The binder covered a patch of alpha-galactosidase, from Gammaproteobacteria, where a helical stretch rich in tyrosine, histidine and arginine runs beside largely hydrophobic strands. The binder was a helical miniprotein of 64 residues. All structures and binding effects here were estimated by modeling, and none was tested experimentally.

Target sequence: MSADEQERAGYRKYAALHKQWRDVIHHGVQWRMDMPDDTTLAHGVVSEDKSQAIFLVSQLAMPDYTLMAPLRVAGLEAGARYQVTLLDHPDIQITGEGGHTMRKLPEWMVTPQTVSGEWLQQAGLALPILDPESAILIGLQRV

Starting binder: SSPYARLYRRGQPYIVFFWALSIIPGIENMTEEELEEKVRKLFPDEEELVKKLARLILELVINA

The predicted pose of the binder on its target:
């Protein structure tokens, strides 16, 4: 497969991912989550019935802290349970050195976890330290 | 420059593509020119990125 075909296959994968999630994205309720580190941006959409959610966490610059604050998700149904899935993780560099594999990941990023909406809103999801100018995409599905 | 333009250049093109799709409502009904205009508003100083994203959206989302 040529480099151009490989790149286009990547874009096709994300076009399909968007097709899967577009009803949530365009009809749901938008949330911005507070992150204590100004270098981290977290936002996403929760479906109107709160059955699905998709969140993007972007590390825009070198983080100020050696440990990331947990992602406390907003807009969920506290009494419900959600399966948390990492929809995509690019080559995330935990140490800030280019081109390296991730070294230690929170369990939810390795194996999908089911947790309560209250837990997601109060305790939140652990995040690794992300390299500058990287991002992760997180899906939530009520079970 | 836009933080998402920097993200694109640093090797996260697919998430930036996904984000652009997520931000622009009614994308399925746009012409290429309308699409470029909307994408340009997201990335005002990034004309090369604007044209590439608009073409990818047209080919892979609208005309697929």
């Amino acid at each position: 497969m040529s480099a151009d075909e490989q790149e286009r296959a990547g874009y096709r994968k994300y076009a399909a991912l968007h097709k899967q999630w577009r009803d949530v994205i365009h009809h749901g309720v938008q949330w911005r989550m507070d992150m204590p580190d100004d270098t981290t941006l977290a936002h996403g959409v929760v479906s109107e019935d709160k059955s699905q959610a998709i969140f993007l966490v972007s590390q825009l610059a070198m983080p100020d802290y050696t440990l990331m604050a947990p992602l406390r998700v907003a807009g969920l149904e506290a009494g419900a349970r959600y399966q948390v899935t990492l929809l995509d993780h690019p080559d995330i560099q935990i140490t800030g050195e280019g081109g390296h594999t991730m070294r230690k990941l929170p369990e939810w990023m390795v194996t999908p976890q089911t947790v309560s909406g209250e837990w997601l809103q109060q305790a939140g999801l652990a995040l690794p330290i992300l390299d500058p100018e990287s991002a992760i995409l997180i899906g939530l599905q009520r079970v | 420059s836009s933080p998402y333009a920097r993200l694109y250049r640093r090797g996260q093109p697919y998430i930036v593509f996904f984000w652009a799709l997520s931000i622009i409502p009614g994308i399925e009904n746009m012409t290429e020119e309308e699409l470029e205009e909307k994408v340009r508003k997201l990335f005002p100083d990034e004309e090369e990125l604007v044209k590439k994203l608009a073409r990818l959206i047209l080919e892979l989302v609208i005309n697929a």

In the starting model, the binder's first helix lay against the target's Glu133 and nearby strands, its second ran along the target's Tyr11, Tyr14 and His18, and its fourth met the target's Glu7, Arg8, Tyr11 and Arg12. Each step was made on the current lead, the best design up to that point, and compared with it.

## Step 1: Position 18

Changing phenylalanine 18 to methionine, in the binder's second helix, was predicted to impair binding. The ring had nestled among the target's Tyr14, Leu17, His18, Ile25, Ile54 and Leu137, whereas methionine kept only Leu17, His18 and Leu137. A slim, flexible chain probably filled this broad hydrophobic pocket less well, and phenylalanine stayed.

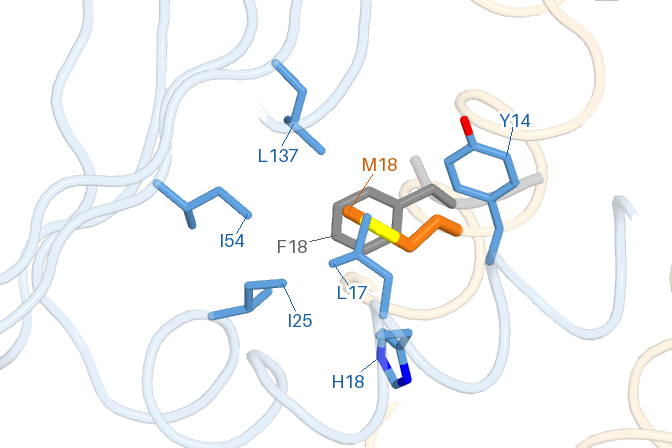
Phenylalanine 18 to methionine, with the old side chain in gray, the new one in orange, and target residues including Tyr14, His18 and Ile54 in blue. Here and below, any dashes link polar atoms that lie close in one sampled model; the discussion ignores those that don't recur across predictions.

## Step 2: Positions 14 and 59

Tyrosine 14 to tryptophan, together with glutamate 59 to tyrosine, underperformed badly in silico. In the second helix, the binder's Tyr14 had hydrogen-bonded to the backbone of the target's Glu7 and rested against its Gly10, Tyr11 and Tyr14. In the fourth, the binder's Glu59 had formed a salt bridge with the target's Arg8. The variant could not be placed reliably, so added bulk and lost charge both remained possible causes. Neither substitution was kept.

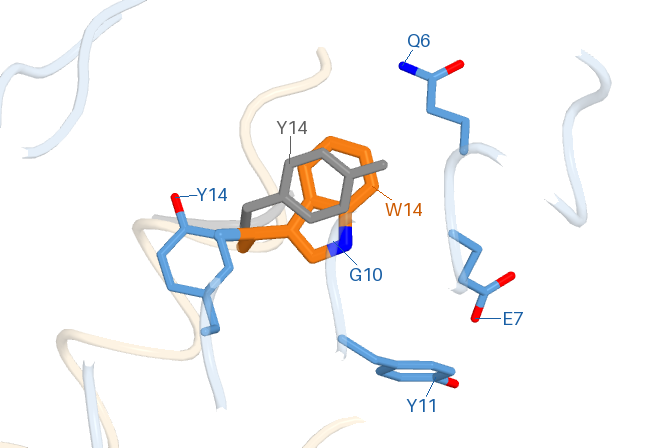
Tyrosine 14 to tryptophan, shown with the target's Glu7, Gly10, Tyr11 and Tyr14.

## Step 3: Position 28

Predicted binding was essentially unchanged by glutamate 28 to asparagine. This binder loop residue only grazed the target's Arg22 in either form, which suggested that its charge contributed little in this design. The current lead retained glutamate.

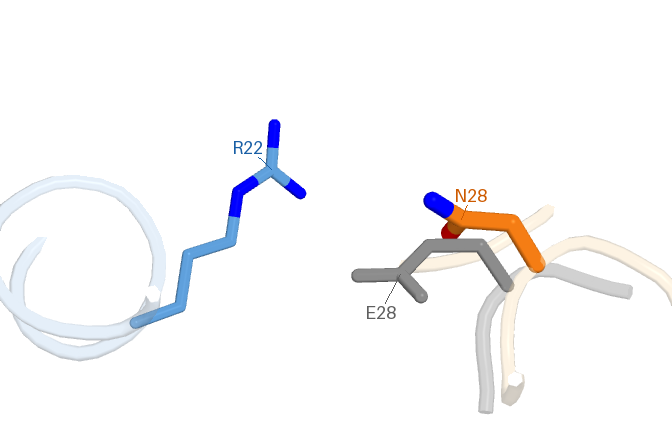
Glutamate 28 to asparagine, beside the target's Arg22.

## Step 4: Positions 25 and 60

With proline 25 to glutamate and leucine 60 to phenylalanine, the design was more likely to bind, by the model. In the binder's loop, Glu25 settled against the target's His26, which proline had only brushed. In the fourth helix, Phe60 kept leucine's contacts with the target's Tyr11 and Arg12 and also reached Arg8, although the binder's Lys52 lost its salt bridge to the target's Glu7. Aromatic faces generally sit well against arginine, but this step could not divide the credit. Both substitutions entered the current lead.

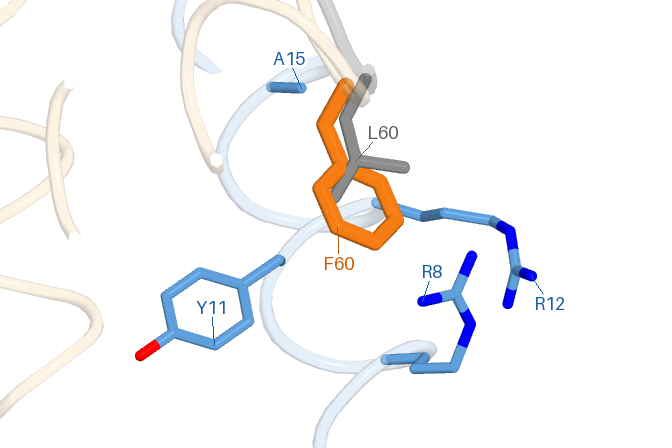
Leucine 60 to phenylalanine, with the target's Arg8, Tyr11, Arg12 and Ala15.

## Step 5: Position 27

Isoleucine 27 to alanine outperformed the current lead in silico and was carried forward. Neither side chain made a lasting contact with the target from this loop position. The binder's neighboring Glu28, however, now lay against the target's Arg22, while the binder's Leu21 lost a backbone hydrogen bond to the target's His18. The smaller residue may have let the loop settle differently, an indirect effect.

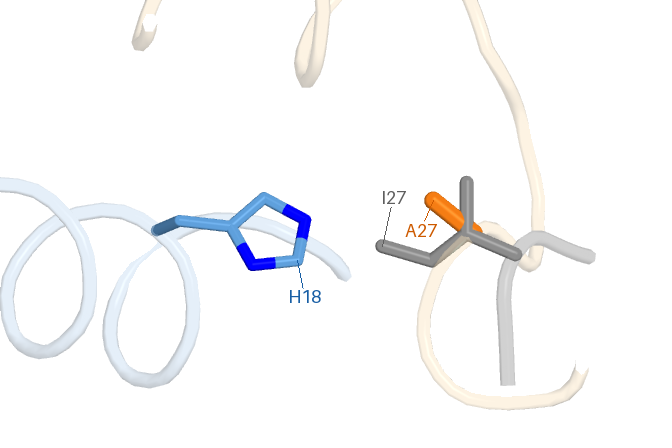
Isoleucine 27 to alanine, shown with the target's His18.

## Step 6: Position 60

Reverting phenylalanine 60 to leucine was predicted to impair binding. Leucine still touched the target's Tyr11 and Arg12 but fell short of Arg8, and the binder's Glu28 lost its packing and salt bridge with the target's Arg22. This isolated one substitution from step 4 and showed that phenylalanine mattered in the model, plausibly through its wider reach. It remained in place.

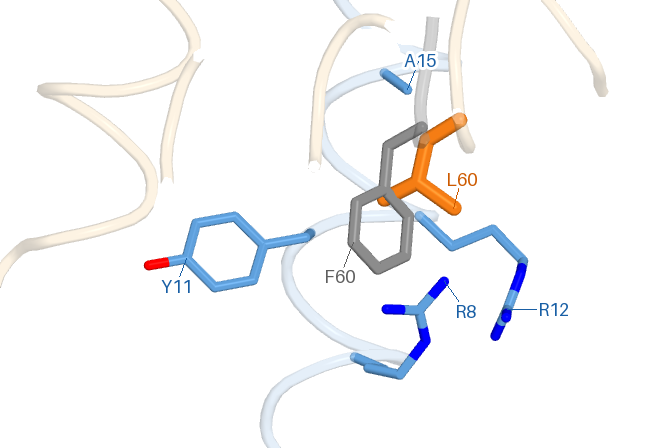
Phenylalanine 60 to leucine, with the target's Arg8, Tyr11, Arg12 and Ala15.

## Step 7: Position 21

Leucine 21 to phenylalanine left the design much less likely to bind, by the model, and was discarded. Both residues met the target's His18 from the second helix, but the backbone hydrogen bond from this position to the target's His26 disappeared. The binder's Tyr4 and Glu28 also lost contacts, with the target's Ser58 and Arg22 respectively. The larger, rigid ring may have shifted how the binder sat, at a cost that new hydrogen bonds elsewhere did not repay.

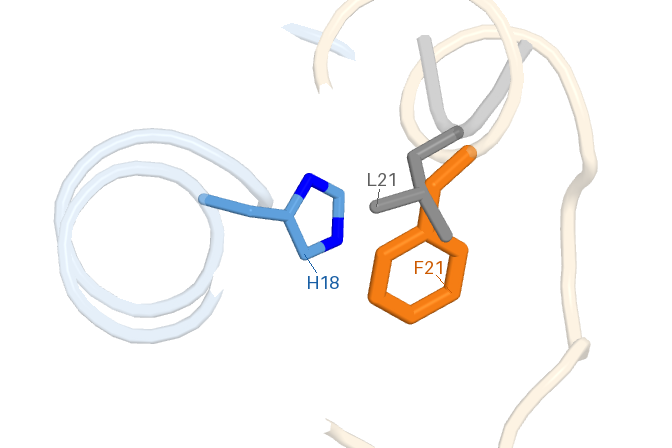
Leucine 21 to phenylalanine, beside the target's His18.

## Step 8: Positions 24 and 60

Combining isoleucine 24 to leucine with phenylalanine 60 to tyrosine was predicted to impair binding severely. Loop residue 24 hardly met the target's His26 in either form, though the nearby backbone hydrogen bond from the binder's Leu21 to that histidine was lost. The binder's Tyr60 touched the target's Tyr11 and Arg12 but missed Arg8, so an aromatic ring did not guarantee that contact. Either substitution could have caused the drop, and both were dropped from consideration.

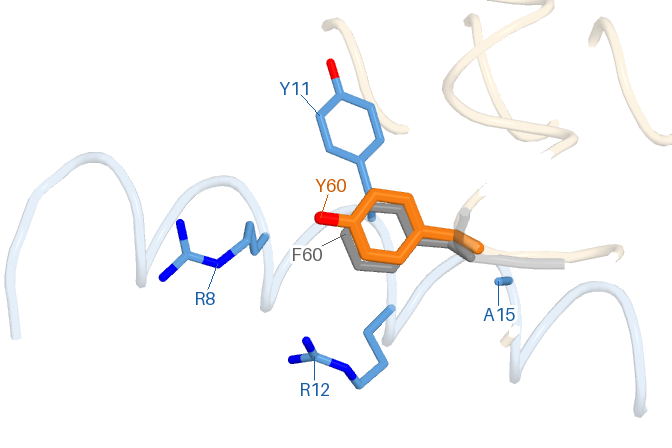
Phenylalanine 60 to tyrosine, with the target's Arg8, Tyr11, Arg12 and Ala15.

## Step 9: Position 17

The design with phenylalanine 17 to leucine underperformed by a wide margin in silico. From the second helix, the ring had lain against the target's Tyr11, Tyr14 and Ala15, and with leucine the model found no dependable binding arrangement. Hydrophobicity alone was apparently insufficient here, perhaps because the tyrosines favored a broad, flat partner. Phenylalanine was retained.

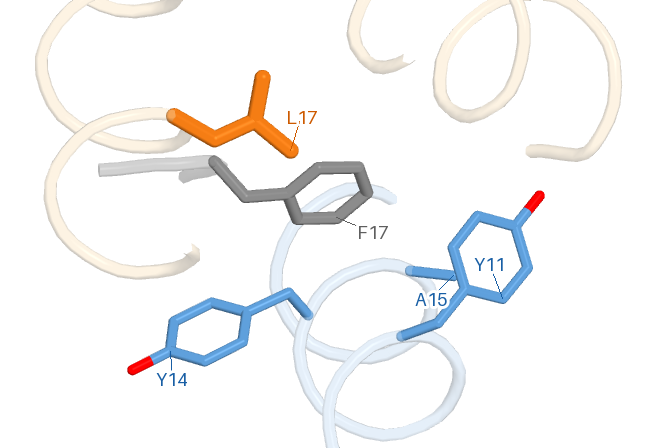
Phenylalanine 17 to leucine, with the target's Tyr11, Tyr14 and Ala15.

## Step 10: Positions 8 and 60

Tyrosine 8 to glutamate, paired with phenylalanine 60 to leucine, made binding less likely, by the model. Residue 8, in the binder's first helix, only skimmed the target's Tyr11 before and after. The binder's Leu60 kept Tyr11 but lost the target's Arg8 and Arg12. Since leucine had already been unfavorable alone, the result said little about the glutamate, and neither was adopted.

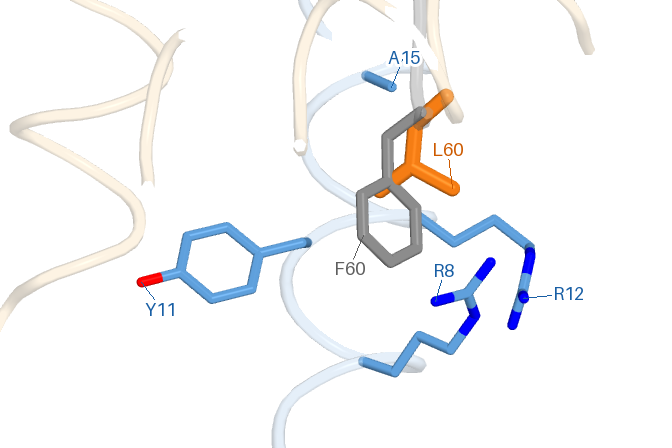
Phenylalanine 60 to leucine in the paired variant, with the target's Arg8, Tyr11 and Arg12.

## Step 11: Position 60

Phenylalanine 60 to threonine underperformed in silico and was set aside. Like leucine in step 6, threonine met the target's Tyr11 and Arg12 without reaching Arg8. A short, polar side chain probably covered too little of this surface, and its branching close to the backbone is also a poorer fit for a helix.

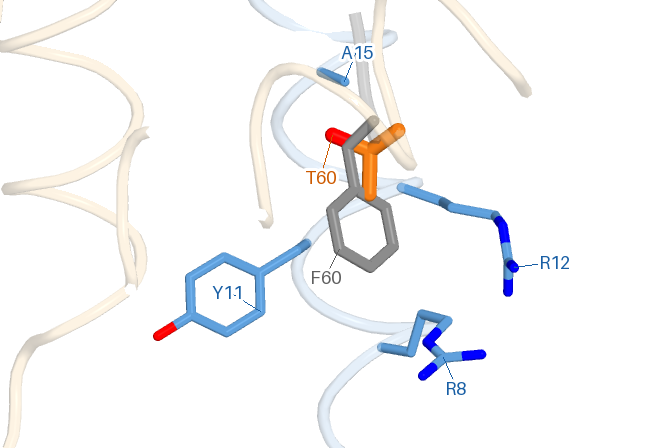
Phenylalanine 60 to threonine, with the target's Arg8, Tyr11, Arg12 and Ala15.

## Step 12: Positions 14 and 60

A large predicted impairment followed tyrosine 14 to proline plus phenylalanine 60 to glutamate. Proline kept the target's Gly10, Tyr11 and Tyr14 but lost Glu7. The binder's Glu60 made only glancing contact with the target's Tyr11, Arg12 and Ala15, forming no salt bridge despite the nearby arginines, and the binder's Glu59 lost its own bridge to the target's Arg8. The pair was rejected, with each substitution's share unresolved by this step.

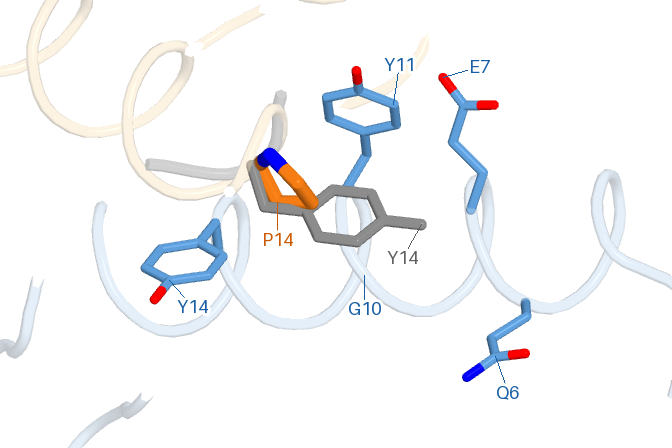
Tyrosine 14 to proline in the paired variant, with the target's Glu7, Gly10, Tyr11 and Tyr14.

## Step 13: Position 7

Leucine 7 to methionine, in the first helix, was predicted to improve binding. Leucine had touched only the target's Glu133 in the current lead, while methionine extended along Glu133, Ser134 and Ala135. The binder's Gln12 gained a hydrogen bond to the backbone of that alanine, and its Tyr4 moved from the target's His43 and Leu56 toward Ser58. A longer, unbranched chain likely followed this strand more closely. Methionine joined the current lead.

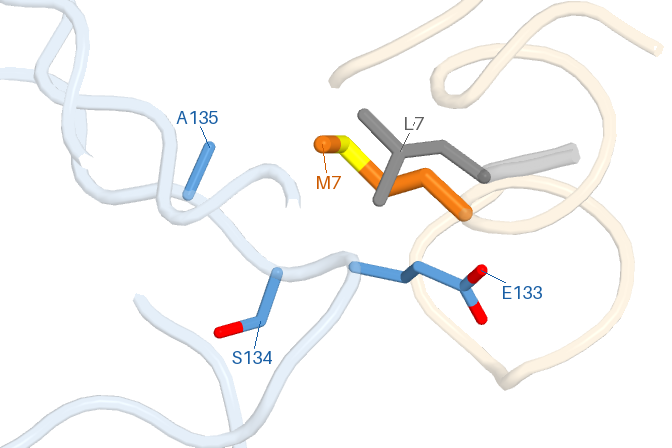
Leucine 7 to methionine, with the target's Glu133, Ser134 and Ala135.

## Step 14: Position 13

The model rated the design less likely to bind after proline 13 to phenylalanine. At the start of the second helix, the new ring pressed against the target's Tyr11, which proline had scarcely reached. However, the binder's Arg6 lost its salt bridge to the target's Glu133, and the binder's Met7 slipped off the target's Ala135. Proline often suits the first turn of a helix and may have helped position the preceding segment. It was kept.

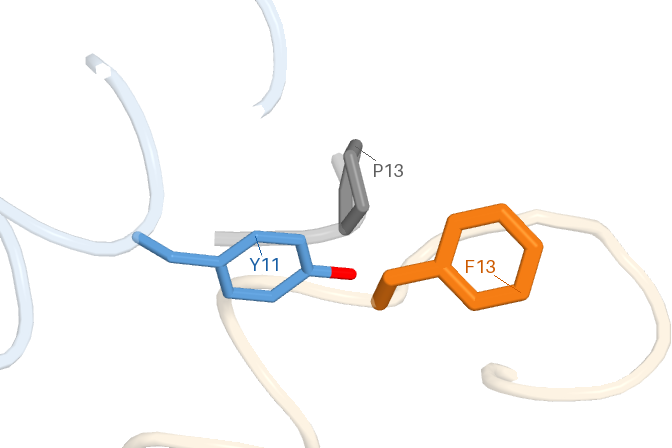
Proline 13 to phenylalanine, beside the target's Tyr11.

## Step 15: Position 14

On its own, tyrosine 14 to proline performed about level with the current lead in silico and was not adopted. Proline, tolerable this early in a helix, preserved the contacts with the target's Glu7, Gly10, Tyr11 and Tyr14. The ring therefore seemed dispensable. This pointed toward glutamate 60 as the main problem in step 12, although the current lead had since acquired Met7.

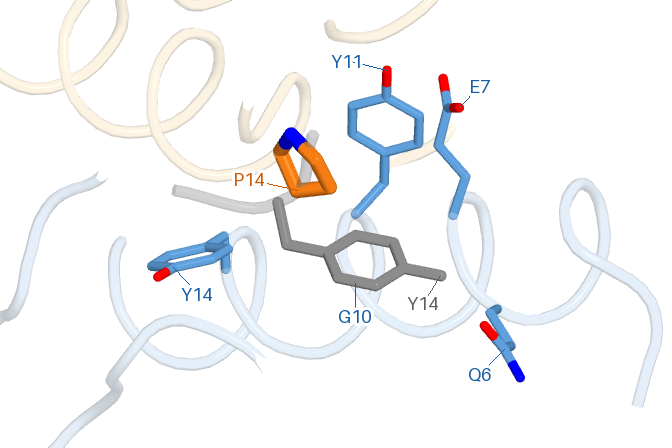
Tyrosine 14 to proline, with the target's Glu7, Gly10, Tyr11 and Tyr14.

## Step 16: Position 56

Leucine 56 to methionine made no appreciable difference to predicted binding. Both side chains rested on the target's Tyr11 from the fourth helix, suggesting that either medium-sized hydrophobic residue would serve. The binder's Lys52 regained its salt bridge to the target's Glu7 without evident benefit, and leucine stayed.

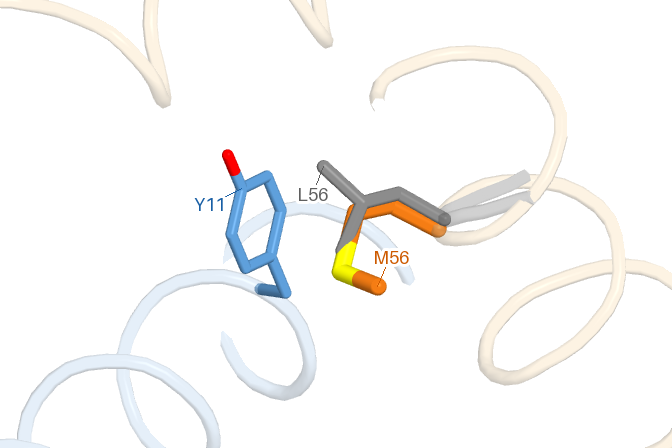
Leucine 56 to methionine, beside the target's Tyr11.

## What the predictions favored

The best design came from step 13 and carried leucine 7 to methionine, proline 25 to glutamate, isoleucine 27 to alanine and leucine 60 to phenylalanine. It far outperformed the starting binder in silico, with a confidently modeled interface.

Final binder: SSPYARMYRRGQPYIVFFWALSIIEGAENMTEEELEEKVRKLFPDEEELVKKLARLILEFVINA

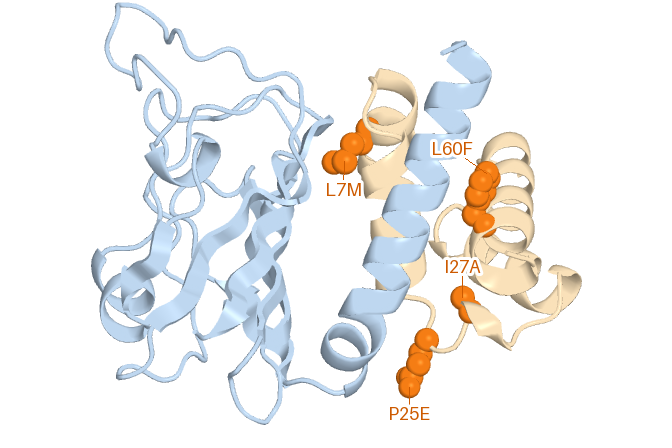
The final complex, with the target in pale blue, the binder in pale orange, and side chains that differ from the start as orange spheres.

The predictions favored a binder built around phenylalanines: Phe17 against the target's Tyr11 and Tyr14, Phe18 in the pocket lined by the target's Leu17, Ile25, Ile54 and Leu137, and Phe60 spanning the target's Arg8, Tyr11 and Arg12. They also preferred flexible methionine at binder position 7, leucine at 21, proline at 13 and a small residue at 27. Binder position 14 tolerated proline, and 56 accepted methionine.

Around this core, the binder's Arg6 and Arg10 paired with the target's Glu133, its Glu28 with the target's Arg22, and its Glu59 with the target's Arg8. Neither the separate value of these final salt bridges nor that of the binder's Glu25 was established. The changes to avoid, by the model, were trading the core phenylalanines for smaller or polar side chains, and putting bulky rings at binder positions 13 or 21, where they came with lost contacts elsewhere along the interface.